The starting design is a nanobody modelled against a largely helical face of a WhiB family transcriptional regulator from Micrococcales. All structures and binding outcomes here come from computation, not measurement.

Target: MSPAPAALGVPDHARNAWQQLHSQILTTGPTPCTGADRDDWTGTPAQQGRAARACFDCRALKQCALYAVTAPEPEGVWGGMTPAERQRWAGAA

Starting nanobody: EVQLLESGGGEVQPGGSLRLSCAASGFTSGVPWMSWYRQAPGKQREWVSVITFSGNTHYAESVKGRFTISRDNAKNTLYLQMSSLRAEDTAVYYCTSARISINSDDDYTEYWGQGTLVTVKP

Co-folded model of the target and the binder:
């Protein structure tokens, strides 16, 4: 998850989902993906597995998953899903 | 309408095993994962395990190695095989899922079952 305060690079069709995510982070505070293990979210498959597990403890899980499939985000773990998982889900939807 | 119905809870001795089931109905598409949560008396609800759409599984550290999540896609049924049960596993267990729709005002919906009680006797 990459919770930049500005909406730079957010497509117009994903703006509402981004705003919901941003608002949730402001309400609940720091997320696992901004902490000491942040490199796991964009790292090797093993690192991304650990990151995905950590996302399921995150209070912004819902908003993060919604944003990542809506944009969509091409890289990194978002909302407990790797890029490959998001692609498989989107193709089946 | 989406419905989730848990079963398989009950009383068991320490070290024992139980298998929880969650029958899911009303799903058509848009489900990225299904999960188990649990809530012990007087404690906050905690995540236990998840199986993603692609079949990847993740576990809370407290249950890793003892619990196994699985899914039968043909039956739309989620399972939690619990073994080596301990007193701290006593809780109401909830089956949960999510639906994501990109093209509607209800973009993300959570579904929860009513729960099934697991009691591990001292």
């Amino acid at each position: 998850m990459s919770p930049a305060p500005a909406a730079l690079g957010v497509p117009d069709h994903a703006r509402n989902a981004w705003q919901q995510l941003h608002s949730q982070i402001l309400t609940t505070g720091p997320t696992p993906c901004t902490g000491a293990d942040r490199d796991d979210w964009t790292g090797t498959p093993a690192q991304q597995g650990r990151a995905a597990r950590a996302c399921f403890d995150c209070r912004a899980l819902k908003q993060c998953a919604l944003y990542a499939v809506t944009a969509p985000e091409p890289e990194g773990v978002w909302g407990g899903m790797t890029p490959a998982e998001r692609q498989r889900w989107a193709g089946a939807a | 309408e989406v419905q989730l119905l848990e079963s398989g809870g009950g009383e068991v001795q320490p070290g024992g095993s139980l298998r929880l089931s969650c029958a899911a109905s009303g799903f058509t598409s848009g489900v990225p994962w299904m999960s188990w949560y649990r809530q012990a008396p007087g404690k906050q609800r905690e995540w236990v395990s998840v199986i993603t759409f692609s079949g990847n599984t993740h576990y809370a550290e407290s249950v890793k190695g003892r619990f196994t999540i699985s899914r039968d896609n043909a039956k739309n049924t989620l399972y939690l095989q619990m073994s080596s049960l301990r007193a701290e596993d006593t809780a109401v267990y909830y089956c949960t899922s999510a639906r994501i729709s990109i093209n509607s005002d209800d973009d993300y919906t959570e579904y929860w079952g009513q729960g099934t009680l697991v009691t591990v006797k001292p």

Numbering is sequential along each chain, not by an antibody scheme. Binder W33, W47, V50 and H58 surround target F56, while I100 in CDR3 rests in a neighbouring hydrophobic patch. In CDR2, F53 lies against target R88, W89 and A92, and T52, S54 and N56 hydrogen-bond to target E85. Each variant is made from the template, the best design so far, and compared with it.

Problem: Binder I100 touches target A65, L66, V69 and W89. Does I100V leave affinity intact?

Solution: No, predicted affinity drops, and no reliable pose emerges. Valine is one carbon smaller and may fill this patch less well.

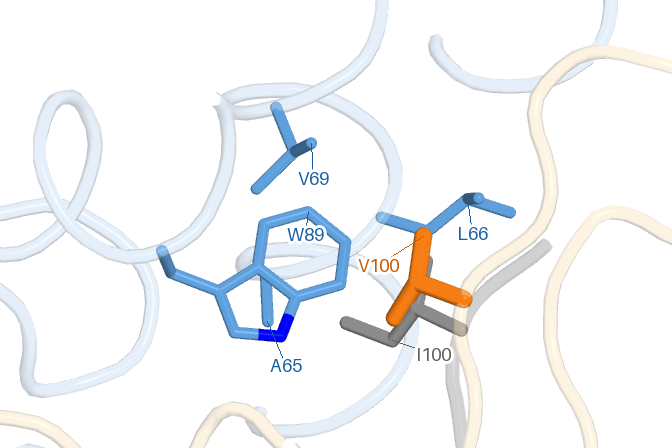
I100V beside target A65, L66, V69 and W89, with the old side chain gray, the new one orange and target residues blue. In every panel, a dashed line is a polar contact in that particular model; only those that persist from model to model count as bonds in the text.

Problem: Binder S54 hydrogen-bonds to target E85. What is the binding outcome of S54K?

Solution: Impaired binding is predicted, with the binder's placement uncertain. Lysine could pair with E85, but its length or its charge near target R88 may interfere.

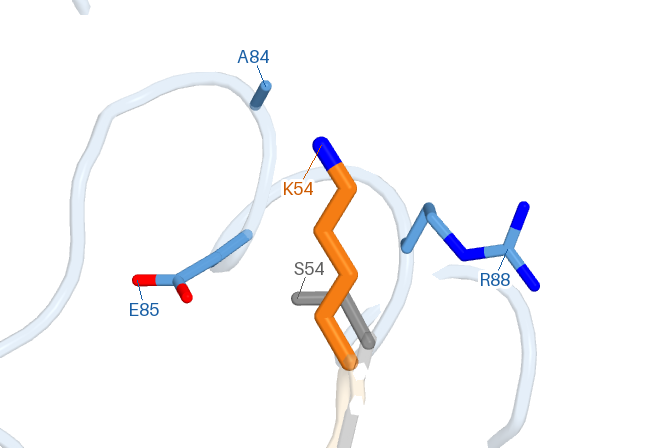
S54K with target A84, E85 and R88.

Problem: D107 in CDR3 lies against target L66. Is D107L expected to increase affinity?

Solution: No, a decrease is expected. Leucine seems a natural partner for L66, and without a dependable pose the loss goes unexplained.

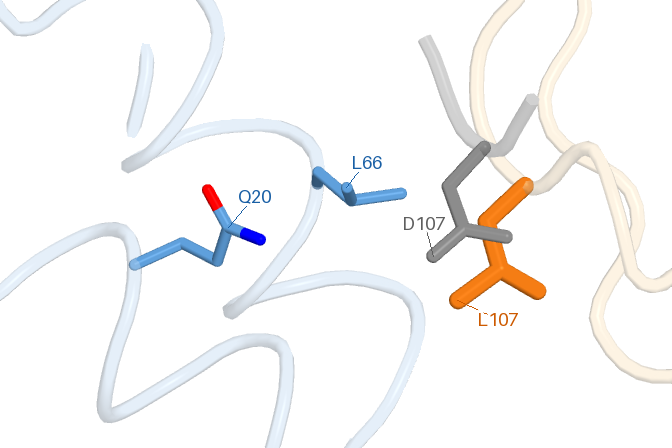
D107L with target Q20 and L66.

Problem: Binder T52 hydrogen-bonds to target E85, and Y108 in CDR3 touches target K62. Does T52D+Y108R strengthen or weaken binding?

Solution: It is predicted to weaken it greatly, leaving no trustworthy pose. Each edit puts a charge beside a like charge, so repulsion is plausible, but neither can be blamed alone.

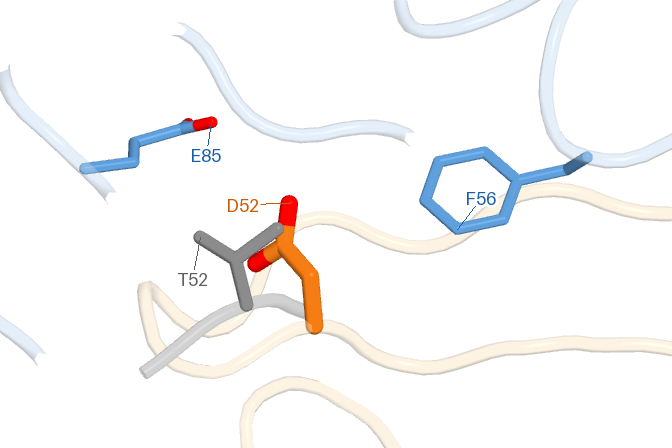
T52D with target F56 and E85.

Problem: S54A removes the binder hydroxyl that bonds to target E85. Does it reduce the binder's hold?

Solution: No, the modelled hold is about the same. Alanine only grazes target E85 and R88. Elsewhere, binder G30 gains a backbone hydrogen bond to target W89, and binder E61 loses its salt bridge to target R53. The hydroxyl appears dispensable.

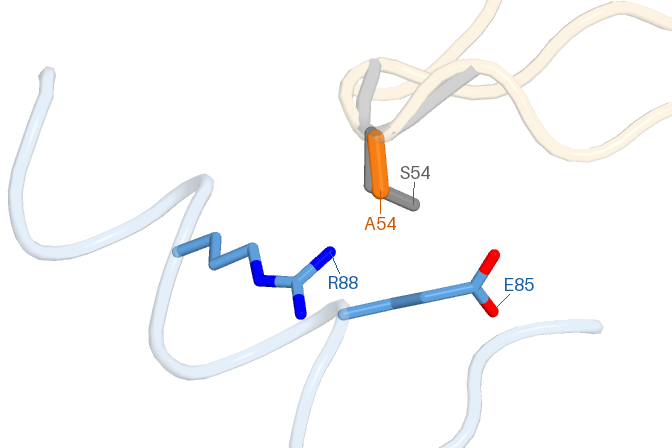
S54A with target E85 and R88.

Problem: N56 in CDR2 also hydrogen-bonds to target E85. Does N56T leave affinity intact?

Solution: Yes, predicted affinity is intact. Threonine keeps the bond, so either small polar side chain seems to serve. The starting design remains the template.

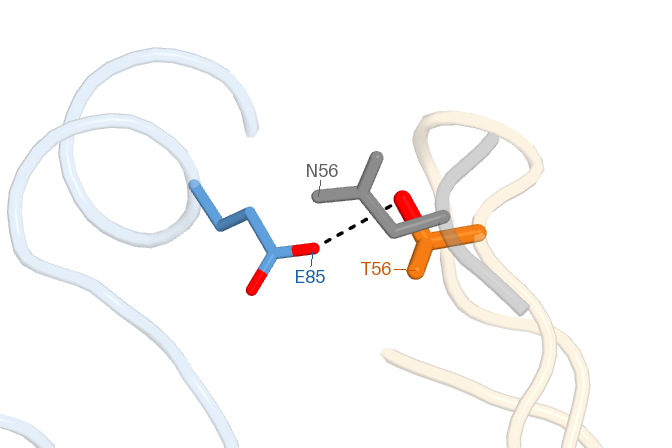
N56T with target E85.

Problem: A98 in CDR3 has no lasting contact with the target. How does A98L affect binding?

Solution: Predicted binding improves, and this variant becomes the template. Leucine reaches target K62, probably using the hydrocarbon part of the lysine as a packing surface. Binder Y108 also gains packing and a hydrogen bond with target Q63, though binder E61 loses its salt bridge.

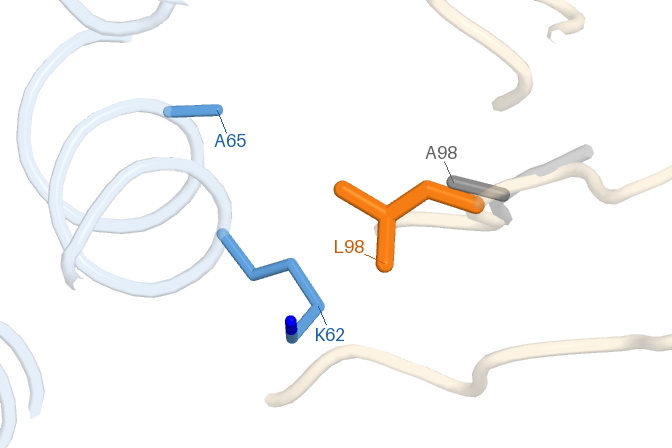
A98L with target K62 and A65.

Problem: In this template, I102 in CDR3 touches target W89. Is I102F expected to increase affinity?

Solution: No, little change is expected. The ring meets target V69, W89 and A93, but binder N56 and Y108 lose some packing, which may offset the gains.

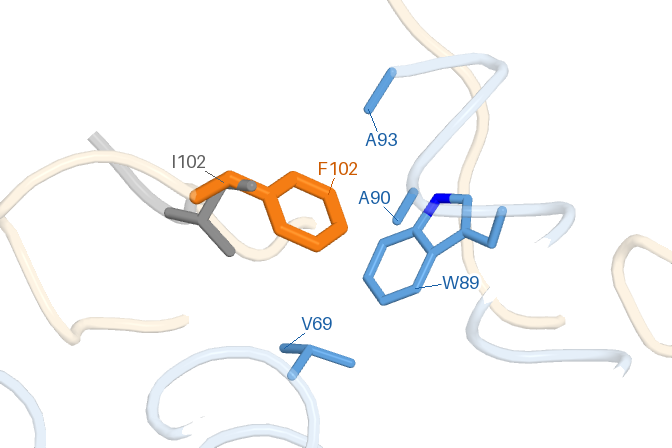
I102F with target V69, W89, A90 and A93.

Problem: P32 in CDR1 rests on target M81. Does P32D strengthen or weaken binding?

Solution: It is predicted to weaken it. Aspartate finds no stable partner, probably because a carboxylate is poorly suited to the nonpolar surface of methionine.

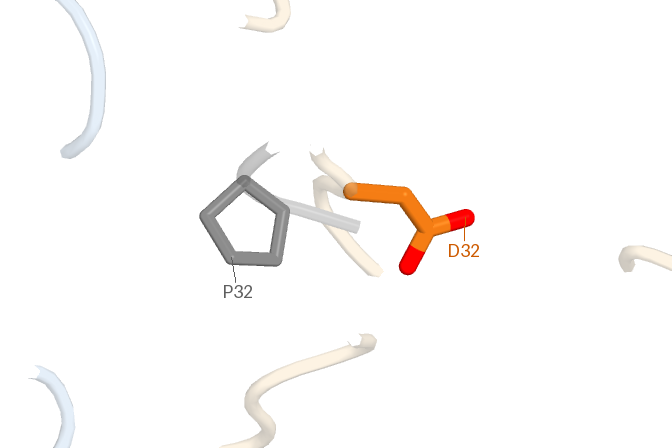
P32D, with the old binder laid onto the new pose and no target residue near enough to draw.

Problem: Binder L98 leans on target K62. Does L98E loosen the hold?

Solution: Yes, the computed hold is greatly reduced. Despite its opposite charge, glutamate hardly reaches K62, and binder Y108 loses its contacts with target Q63. Nonpolar packing appears to matter more here than a possible salt bridge.

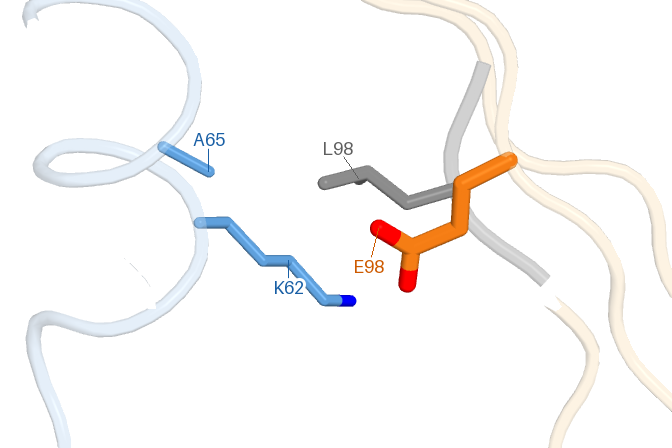
L98E with target K62 and A65.

Problem: S29 in CDR1 only brushes target A93. Does S29E leave affinity intact?

Solution: Yes, predicted affinity holds. Glutamate makes the same glancing contact, suggesting that this position contributes little.

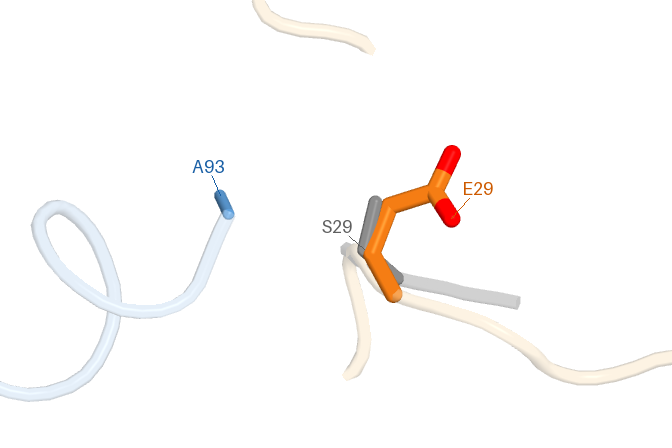
S29E with target A93.

Problem: Y59 in CDR2 hydrogen-bonds through its backbone to target R53. What is the outcome of Y59Q?

Solution: Essentially unchanged binding is predicted. Glutamine only skims R53, so neither the ring nor that bond seems essential.

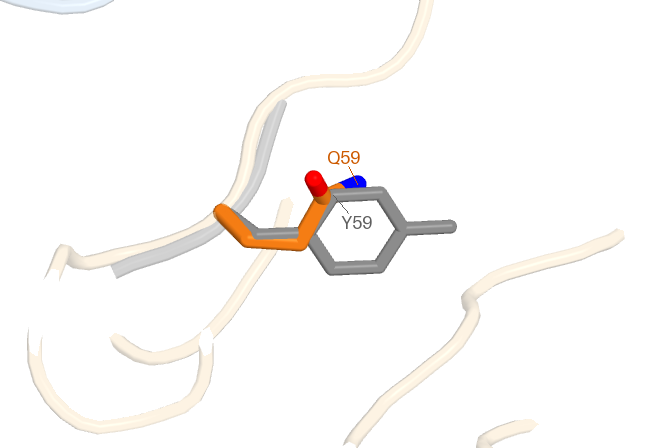
Y59Q, with no target residue near enough to draw.

Problem: Binder S54 now sits against target E85. Is S54D expected to increase affinity?

Solution: No, it is expected to stay about level. Aspartate forms a salt bridge with target R88 but lies close to the negative E85, so attraction and repulsion may cancel. The template still carries only A98L.

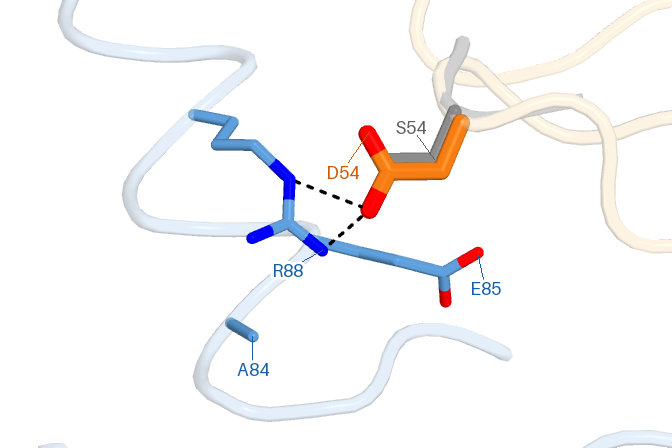
S54D with target A84, E85 and R88.

Problem: Binder P32 contacts target M81. Does P32L strengthen or weaken binding?

Solution: It is predicted to strengthen it, and the edit joins the template. Leucine touches both M81 and target W89. Taken with the aspartate result, this suggests that the site rewards added nonpolar surface.

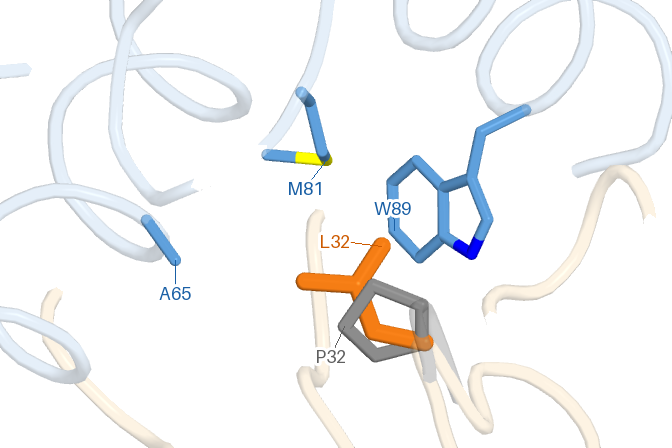
P32L with target A65, M81 and W89.

Problem: H58 in CDR2 lies on target A52, R53 and F56, while D106 in CDR3 grazes target N16, A17, Q20 and L66. Does H58Y+D106P reduce the hold?

Solution: No, the predicted hold becomes firmer, and both edits enter the template. Tyrosine keeps histidine's partners, while proline and binder I102 settle against target T70. Binder S54 loses a hydrogen bond to target E85. A larger ring or a stiffer loop may help, but their contributions cannot be separated.

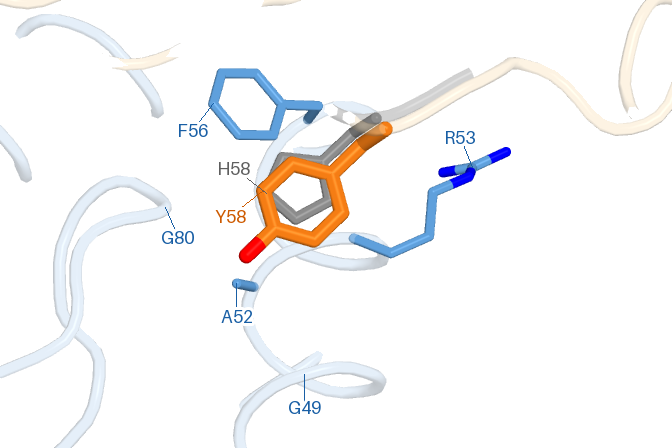
H58Y with target A52, R53 and F56 among its neighbours.

Problem: Binder Y108 contacts target K62 and L66 and hydrogen-bonds to Q63. Does Y108Q leave affinity intact?

Solution: No, predicted affinity drops. Glutamine keeps only K62, and binder G30 and V31 lose their backbone bonds to target W89. Tyrosine probably suits this spot by combining a broad ring with a polar tip.

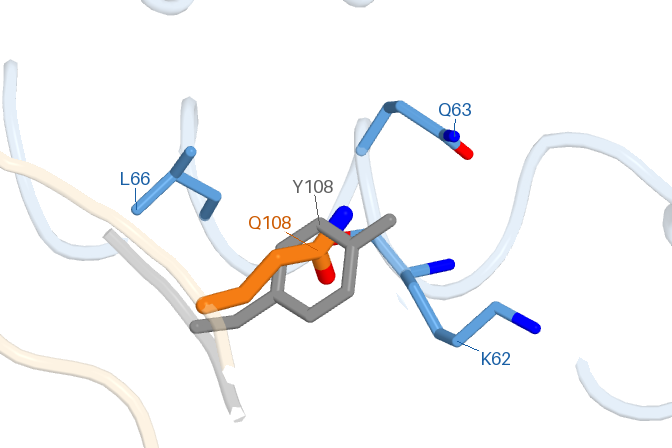
Y108Q with target K62, Q63 and L66.

Problem: Binder I100 still touches target A65, L66, V69 and W89. What does I100V do in the present template?

Solution: Predicted binding is about unchanged, and the template keeps isoleucine. Valine retains L66 and W89. The same edit hurts the starting design, so the contacts added since may cushion the loss of a carbon.

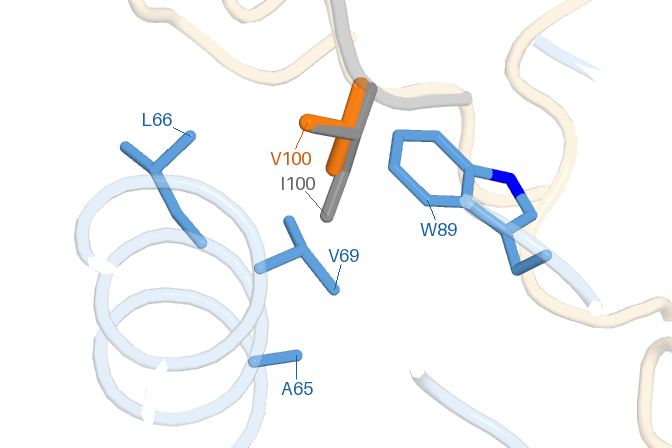
I100V with target A65, L66, V69 and W89.

The best design carries P32L+H58Y+A98L+D106P. It is predicted to bind far better than the start, with a confidently modelled interface.

Final nanobody: EVQLLESGGGEVQPGGSLRLSCAASGFTSGVLWMSWYRQAPGKQREWVSVITFSGNTYYAESVKGRFTISRDNAKNTLYLQMSSLRAEDTAVYYCTSLRISINSDPDYTEYWGQGTLVTVKP

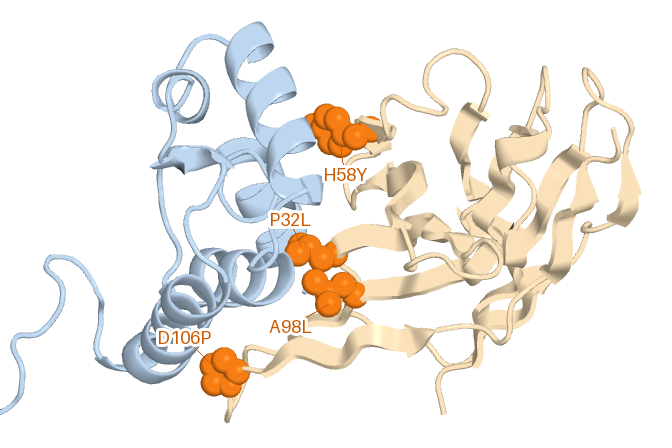
The final complex, with the target pale blue, the binder pale orange and side chains that differ from the start as orange spheres.

The predictions favor broad nonpolar coverage of this target. Binder W33, W47, V50 and Y58 gather around target F56, while L32, F53, I100 and I102 surround target W89. The clearest gains come from leucine at binder position 32, against target M81 and W89, and at 98, against target K62. Tyrosine is preferred at 108, and isoleucine is the safer choice at 100. Binder Y58 and P106 are supported only as a pair.

Near target E85, the predictions favor keeping small, neutral side chains at binder positions 52, 54 and 56, although 54 also tolerates aspartate. They argue against acidic residues at 32 and 98, lysine at 54, leucine at 107, glutamine at 108 and the combination T52D+Y108R. A nearby opposite charge on the target is not enough to justify a charged edit, since none of those tried improves predicted binding.